Interviewer: The target is the acyl carrier protein AcpXL from Pseudomonadota.

Its sequence is: MSTTFDKVAKIIADTSEIDIDTITPESHTIDDLGIDSLDFLDIVFAIDKEFGIKVPLEKWTQEVNDGKASTDDYFVMKNLCAKIDALVAAKTA

The starting nanobody, numbered sequentially like the target, is: QLQLVESGGGLVQAGGSMRLSCAASRNIEAYDMGWHRQAPGKQRELVAKIVSGFTVYADSVKGRFTISRDNTKNTVYLQMNSLKVEDTAVYYCAAGQGFFSFDYWGQGTQVTVSS

Backbone model:
């Protein structure tokens, strides 16, 4: 697994008391893993700290509500990790 | 379970303002709270949502509507300014603990904006 996936999976498991072995690249963090809104906000904060970034959760939420993106685009593990990698790359550019 | 009762709706002229209230039957601090609306013949749409760390607005109301909450009164508000005829709808208060889902809904309050 990528270093990003491993770190994010650990954050989720620690925050939500989910068995890390059940988290796969295809897991939907909200629909499959059942992470509630408060835990998800804590997870995003931990991601920001771990990667030195600012996840634009408000913008992502707005885009989903506007129908410009699906929840899958941001909240399936493989897609979430790809977005985190992009944010990290943009910070160092 | 959590019960939600909307109030404050009615008739208002275009350009006017109106404040909706949503009284909850118990503490709402742990809930995401939202306002949705449904115009005749249209699907229900999110108007505004308040999460612990931020708010979200539909593009059509951004800058005109403000969602707020008072956890000490278990009440959520929607301040609607610069109202337009297209804002006419039944407005529903909603609450949920899932990030994009709402489990509890009020009965709705009618808002009618006349030209």
């Amino acid at each position: 697994m990528s270093t990003t996936f491993d770190k994010v999976a650990k954050i989720i498991a620690d925050t939500s008391e989910i068995d890390i072995d059940t988290i796969t690249p295809e897991s939907h963090t909200i629909d499959d893993l059942g992470i509630d809104s408060l835990d998800f906000l804590d997870i995003v904060f931990a991601i920001d700290k771990e990667f030195g970034i600012k996840v634009p959760l408000e913008k992502w939420t707005q885009e989903v509500n506007d129908g410009k993106a699906s929840t899958d685009d941001y909240f399936v593990m493989k897609n979430l990790c790809a977005k985190i990698d992009a944010l990290v790359a943009a910070k160092t550019a | 379970q959590l019960q939600l009762v909307e109030s404050g709706g009615g008739l208002v002229q275009a350009g006017g303002s109106m404040r909706l209230s949503c009284a909850a039957s118990r503490n709402i601090e742990a809930y995401d709270m939202g306002w949705h609306r449904q115009a005749p013949g249209k699907q229900r749409e999110l108007v505004a949502k308040i999460v612990s760390g931020f708010t979200v607005y539909a593009d059509s109301v951004k800058g005109r509507f403000t969602i707020s909450r008072d956890n000490t009164k278990n009440t959520v508000y929607l301040q609607m300014n610069s109202l337009k005829v297209e804002d006419t709808a039944v407005y529903y208060c909603a609450a949920g603990q899932g990030f994009f889902s709402f489990d509890y809904w009020g009965q709705g309050t009618q808002v009618t904006v006349s030209s």

All structures and binding outcomes here are computed predictions, not measurements.

Is the binder's Phe100Ile mutant worse at binding than the starting design, our baseline?

Designer: Yes, it's predicted to be worse. Phe100, in the binder's CDR3 loop, nestles against target Ile30, Thr61, Val64, Thr71 and Phe75. With isoleucine, no reliable binding arrangement emerges. Both side chains are hydrophobic, so this patch probably needs the breadth of the ring.

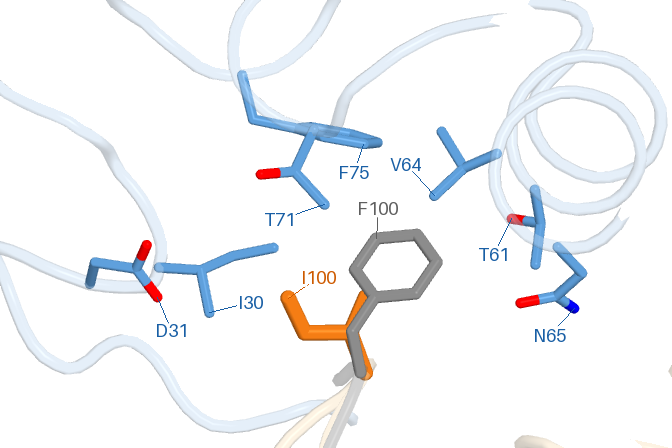
Phe100Ile is overlaid on the baseline pose near target Ile30, Val64 and Phe75, with the old side chain gray, the new one orange and target residues blue. These views use one predicted model apiece and draw its polar contacts as dashes; some don't hold up in repeat predictions, and the text doesn't count them.

Interviewer: How would binding shift if the binder took on Val56Gln and Ala58Gln?

Designer: It would likely weaken. In CDR2, Val56 rests against target Thr61, Gln62 and Asn65, while Ala58 only grazes target Gln62 and Asp66. The mutant can't be placed with confidence. Two long polar side chains may crowd this surface, but their effects can't be separated.

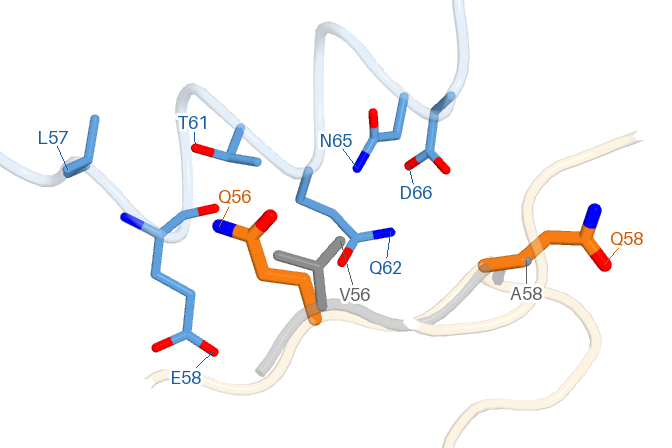
Val56Gln and Ala58Gln are overlaid on the baseline pose near target Thr61, Gln62, Asn65 and Asp66.

Interviewer: Does Phe99Glu represent an improvement in binding?

Designer: No, a predicted regression. Phe99 in CDR3 lies against target Ile30, Ser37, Leu57 and Thr61, and glutamate leaves the pose uncertain. Burying a charge on this partly hydrophobic surface probably costs too much.

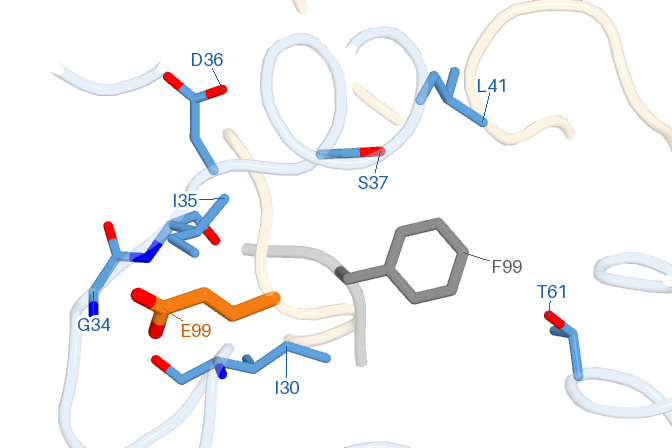
Phe99Glu is overlaid on the baseline pose near target Ile30, Asp36, Ser37 and Thr61.

Interviewer: Is the mutant with Val56Thr and Ala58Thr a weaker or stronger partner?

Designer: Weaker, the prediction suggests. Valine's packing against target Thr61, Gln62 and Asn65 gives way to an unresolved interface. Threonine resembles valine in shape but swaps a methyl for a hydroxyl, which may suit that spot less well. The added bulk at binder position 58 could also be responsible.

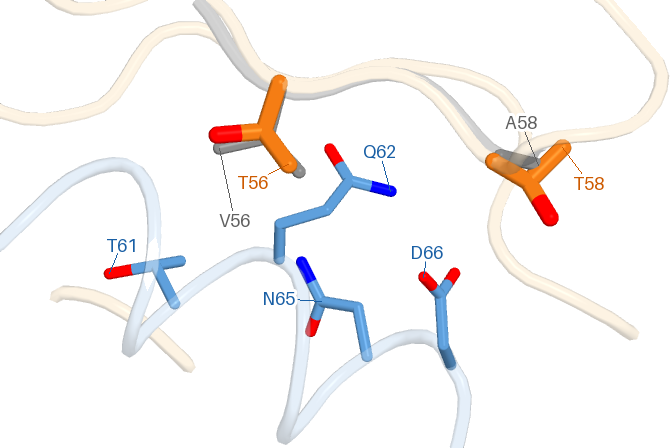
Val56Thr and Ala58Thr are overlaid on the baseline pose near target Thr61, Gln62, Asn65 and Asp66.

Interviewer: Imagine a binder that differs from the baseline only by Lys49Ser. How would its affinity compare?

Designer: Lower affinity is expected. Lys49 in CDR2 only brushes target Thr61, yet the serine mutant has no dependable pose. That slight contact doesn't explain the loss.

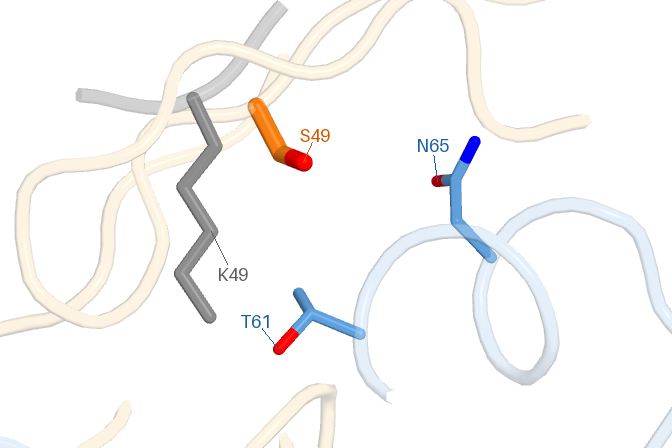
Lys49Ser is shown with target Thr61 and Asn65.

Interviewer: Is the mutant with Thr55Pro and Tyr57Asn worse at binding than the baseline?

Designer: Yes, it's computed to be worse. In CDR2, Thr55 skims target Glu58, and Tyr57 makes a backbone hydrogen bond to target Gln62. The mutant's contacts are uncertain. Proline restricts the backbone and removes an amide hydrogen, so it may distort this stretch, though the asparagine could contribute too.

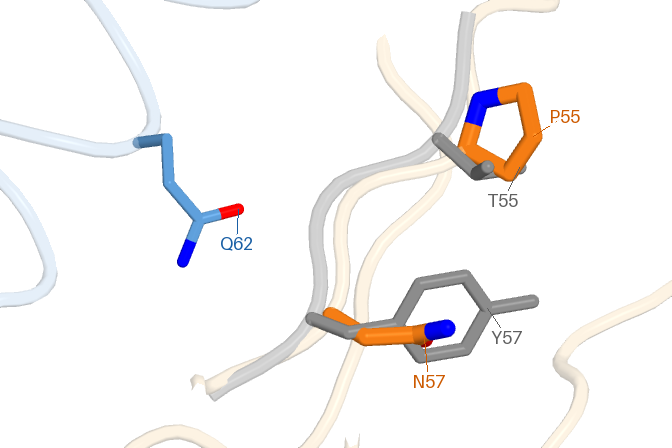
Thr55Pro and Tyr57Asn are overlaid on the baseline pose near target Gln62.

Interviewer: How would binding shift with Asp32Leu?

Designer: It's predicted to weaken. Asp32 in CDR1 hydrogen-bonds to target Ser37, and with leucine the binder finds no convincing position. A hydrocarbon side chain can't accept that bond, which plausibly accounts for the loss.

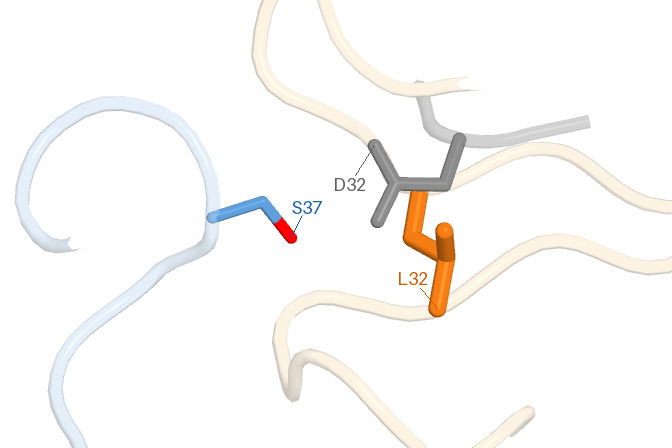
Asp32Leu is shown with target Ser37.

Interviewer: Does Phe54Pro improve binding?

Designer: No, it's modelled as a step backward. Phe54 in CDR2 covers target Leu41, Leu57, Glu58 and Thr61, all in helices. The mutant's placement is unreliable. Proline probably can't span that surface, and it may also bend the loop.

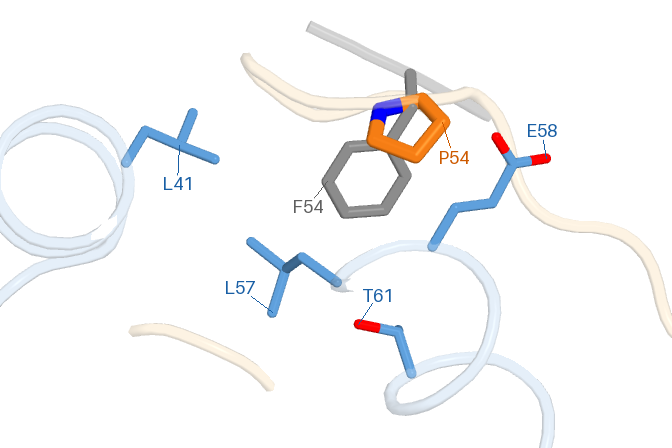
Phe54Pro is overlaid on the baseline pose near target Leu41, Leu57, Glu58 and Thr61.

Interviewer: Is the Val56Ile mutant a weaker or stronger partner?

Designer: Weaker, by prediction. Valine fits against target Thr61, Gln62 and Asn65, but just one extra carbon leaves the pose in doubt. Together with the glutamine and threonine mutants, this suggests a tight space suited to a small nonpolar side chain.

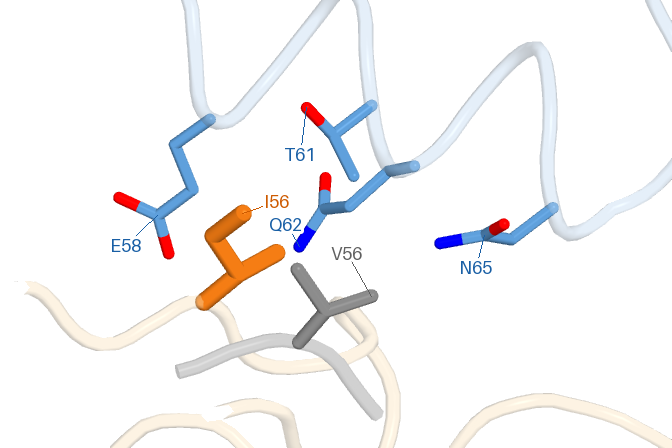
Val56Ile is shown with target Glu58, Thr61, Gln62 and Asn65.

Interviewer: Suppose the only change is Phe99Leu. How would affinity compare?

Designer: Predicted affinity is much higher, and this becomes the baseline. Where phenylalanine meets target Ile30, Ser37, Leu57 and Thr61, leucine settles against target Ile30 and Phe75. Binder Phe100 also gains contact with target Asn65, while binder Val51 loses its packing against target Leu41. Unlike glutamate, leucine keeps the position hydrophobic, and its smaller size may let CDR3 seat more comfortably.

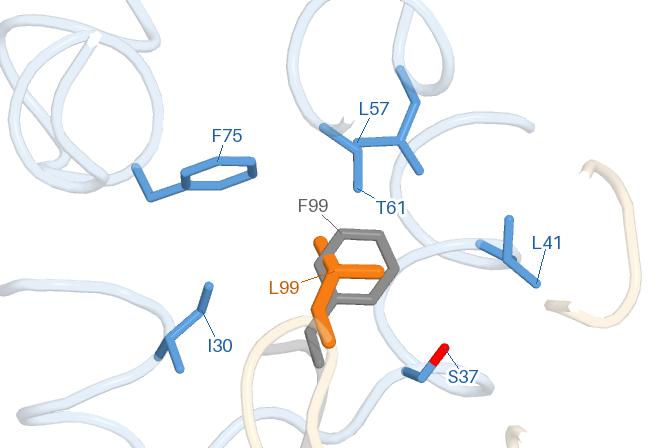
Phe99Leu is shown with target Ile30, Ser37, Leu57, Thr61 and Phe75.

Interviewer: Does adding Gly53Asn and Gln97Arg make binding worse than this baseline?

Designer: No, it's predicted to be better, and both mutations carry forward. Position 53 in CDR2 still just grazes target Leu41, and position 97 in CDR3 keeps its backbone-to-backbone hydrogen bond with target Ser37. Binder Asp59 loses a salt bridge to target Lys68, so the contacts don't explain the gain. Arginine's charge may suit the acidic target, whose Asp36 is nearby, but neither mutation can take the credit alone.

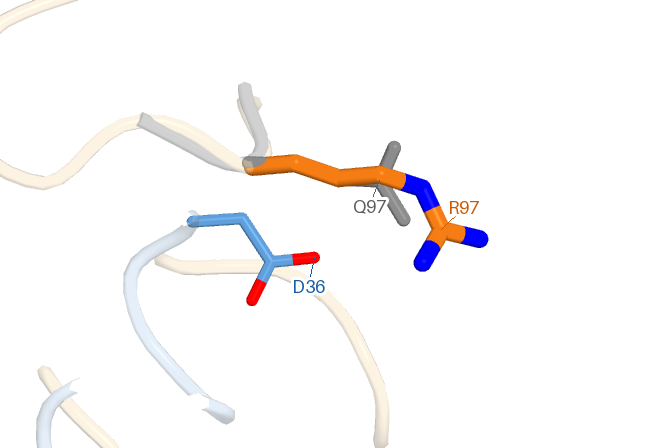
Gln97Arg is shown with target Asp36.

Interviewer: How would binding shift if the binder took on Phe54Val?

Designer: It's expected to weaken sharply. In this baseline, the CDR2 ring leans on target Leu57, Glu58 and Thr61, and valine yields no trustworthy pose. Hydrophobicity alone seems insufficient: like proline, valine probably lacks the reach.

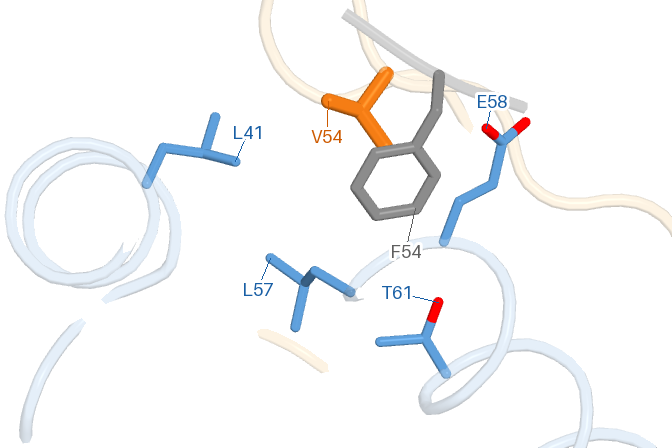
Phe54Val is shown with target Leu41, Leu57, Glu58 and Thr61.

Interviewer: Does Phe54Arg represent an improvement?

Designer: No, a large predicted regression. No clear interface replaces the ring's packing. Arginine has length, and could in principle pair with target Glu58, but it brings a charge toward target Leu57. All the substitutions here point to a need for a broad, nonpolar side chain.

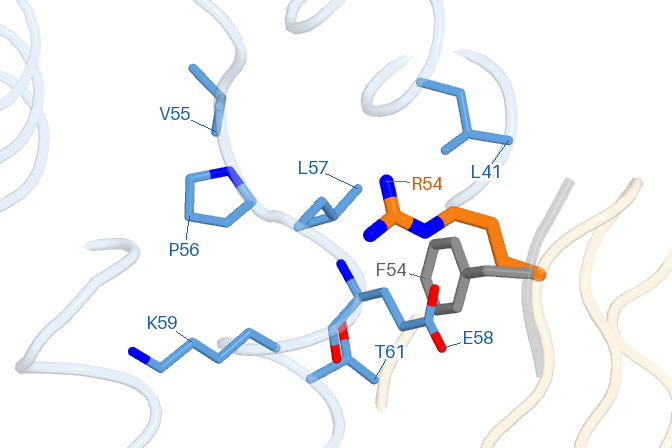
Phe54Arg is overlaid on the baseline pose near target Leu41, Leu57, Glu58 and Thr61.

Interviewer: Is the Tyr57Phe mutant a weaker or stronger partner?

Designer: Apparently neither, going by the prediction, so the baseline keeps tyrosine. Both residues make the same hydrogen bond from the CDR2 backbone to target Gln62, which is probably why the side chain's hydroxyl is dispensable.

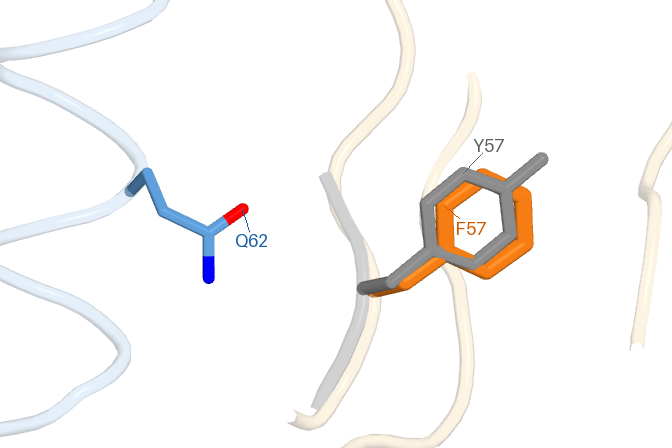
Tyr57Phe is shown with target Gln62.

Interviewer: Imagine the baseline with Val51Phe and Ser52Val. How would its affinity compare?

Designer: Its computed affinity is lower. In CDR2, Val51 contacts target Leu41 in this baseline, and phenylalanine extends that to target Ser37 and Leu38. Ser52 brushes target Leu38 and Leu41, while valine brushes only Leu41. New backbone hydrogen bonds also link binder Thr55 to target Glu58, and binder Arg97 and Leu99 to target Ser37. These added contacts don't explain the decline, and either mutation could be the cause.

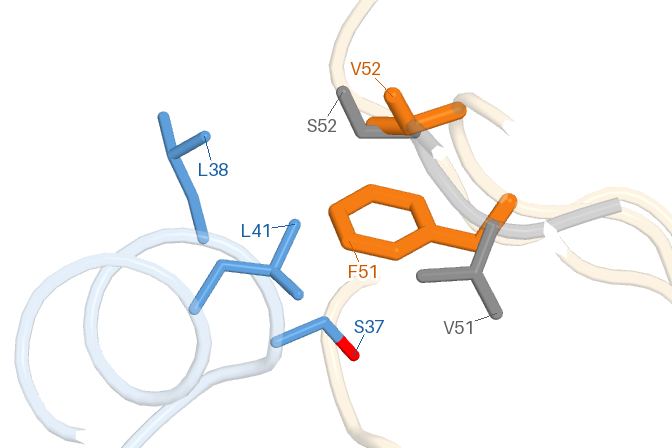
Val51Phe and Ser52Val are shown with target Ser37, Leu38 and Leu41.

Interviewer: Is Arg97Tyr worse at binding than the baseline?

Designer: Yes, it's predicted to be far worse. Arg97 in CDR3 pairs its backbone with that of target Ser37, whereas the tyrosine mutant can't be positioned reliably. Tyrosine has the same backbone groups, so the likely trouble is its rigid ring, the loss of positive charge near target Asp36, or both.

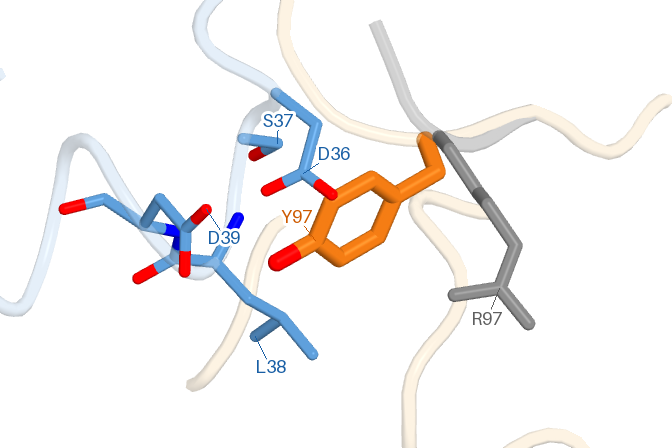
Arg97Tyr is overlaid on the baseline pose near target Asp36, Ser37, Leu38 and Asp39.

Interviewer: How would binding shift with Ser52Arg?

Designer: It's predicted to strengthen, making this the new baseline. Serine in CDR2 hardly reaches target Leu38 and Leu41, but arginine lies along Leu38 and forms a salt bridge with target Asp42. Its hydrocarbon stem and charged tip seem well matched to that pair.

The neighbors adjust too. Binder Val51 picks up target Ser37 and Leu38, and binder Phe54 trades target Thr61 for Leu41. Binder Val56 loses its packing against target Asn65, and binder Tyr57 its hydrogen bond to target Gln62.

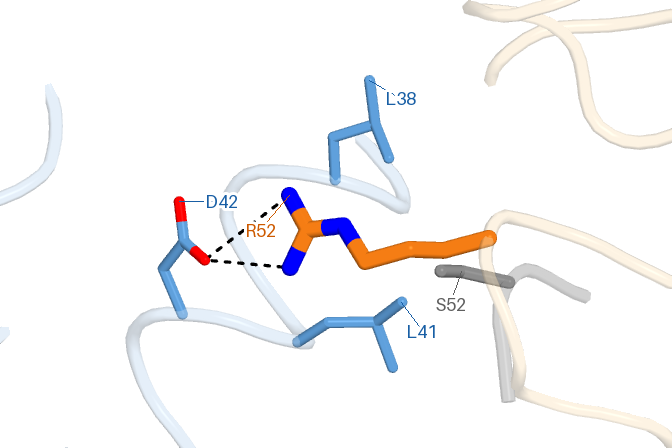
Ser52Arg is shown with target Leu38, Leu41 and Asp42.

Interviewer: Does Asn53Asp improve binding?

Designer: No, predicted binding is neither better nor worse, so asparagine stays. Neither residue at this CDR2 position keeps a consistent contact with the target, and the added charge probably faces solvent.

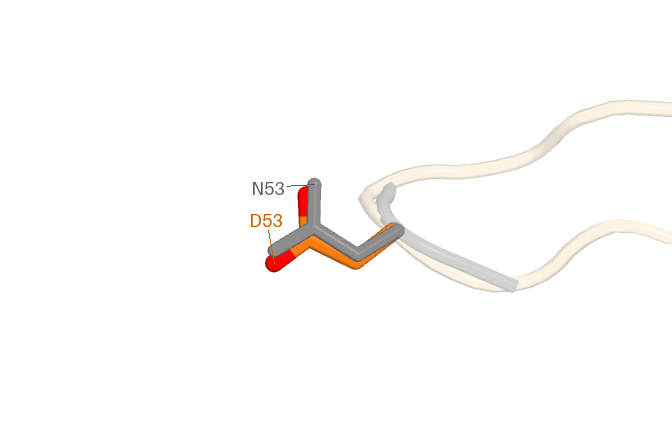
Asn53Asp is shown with no target residue close enough to draw.

Interviewer: Which design is best overall?

Designer: The one carrying Ser52Arg, Gly53Asn, Gln97Arg and Phe99Leu. It's predicted to bind far better than the start, with a confidently modelled interface.

Its sequence is: QLQLVESGGGLVQAGGSMRLSCAASRNIEAYDMGWHRQAPGKQRELVAKIVRNFTVYADSVKGRFTISRDNTKNTVYLQMNSLKVEDTAVYYCAAGRGLFSFDYWGQGTQVTVSS

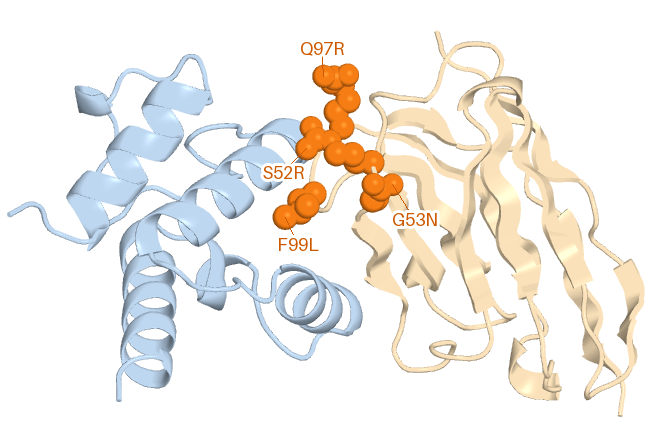
The whole final complex is shown with the target pale blue, the binder pale orange and the side chains that differ from the start as orange spheres.

Interviewer: What does this target want from a binder?

Designer: The predictions favor closely fitted hydrophobic side chains with polar contacts around them. In CDR3, that means leucine at 99 against target Ile30 and Phe75, and phenylalanine at 100 across those residues and target Thr61, Val64, Asn65 and Thr71. In CDR2, it means a broad ring at 54 over target Leu41, Leu57 and Glu58, a compact valine at 56 beside target Thr61 and Gln62, and Val51 against target Ser37 and Leu38.

They also favor positive charge facing the target's aspartates: in the final model, binder Arg52 pairs with target Asp42, and binder Arg97 with target Asp36. Target Ser37 is a hub for hydrogen bonds, held by binder Asp32 and the backbone of binder residues 97 to 99. In the framework, Leu46 meets target Asn65, Lys62 bonds to target Gln62, and Asp59 engages target Asp66 and Lys68, though no mutant tests those positions.

The predictions argue against shrinking the binder's rings at 54 and 100, putting charge at 54 or 99, enlarging 56, or placing leucine at 32, serine at 49 or tyrosine at 97. They tolerate conservative swaps at 53 and 57, and they favor a good match of size and chemistry over simply adding contacts.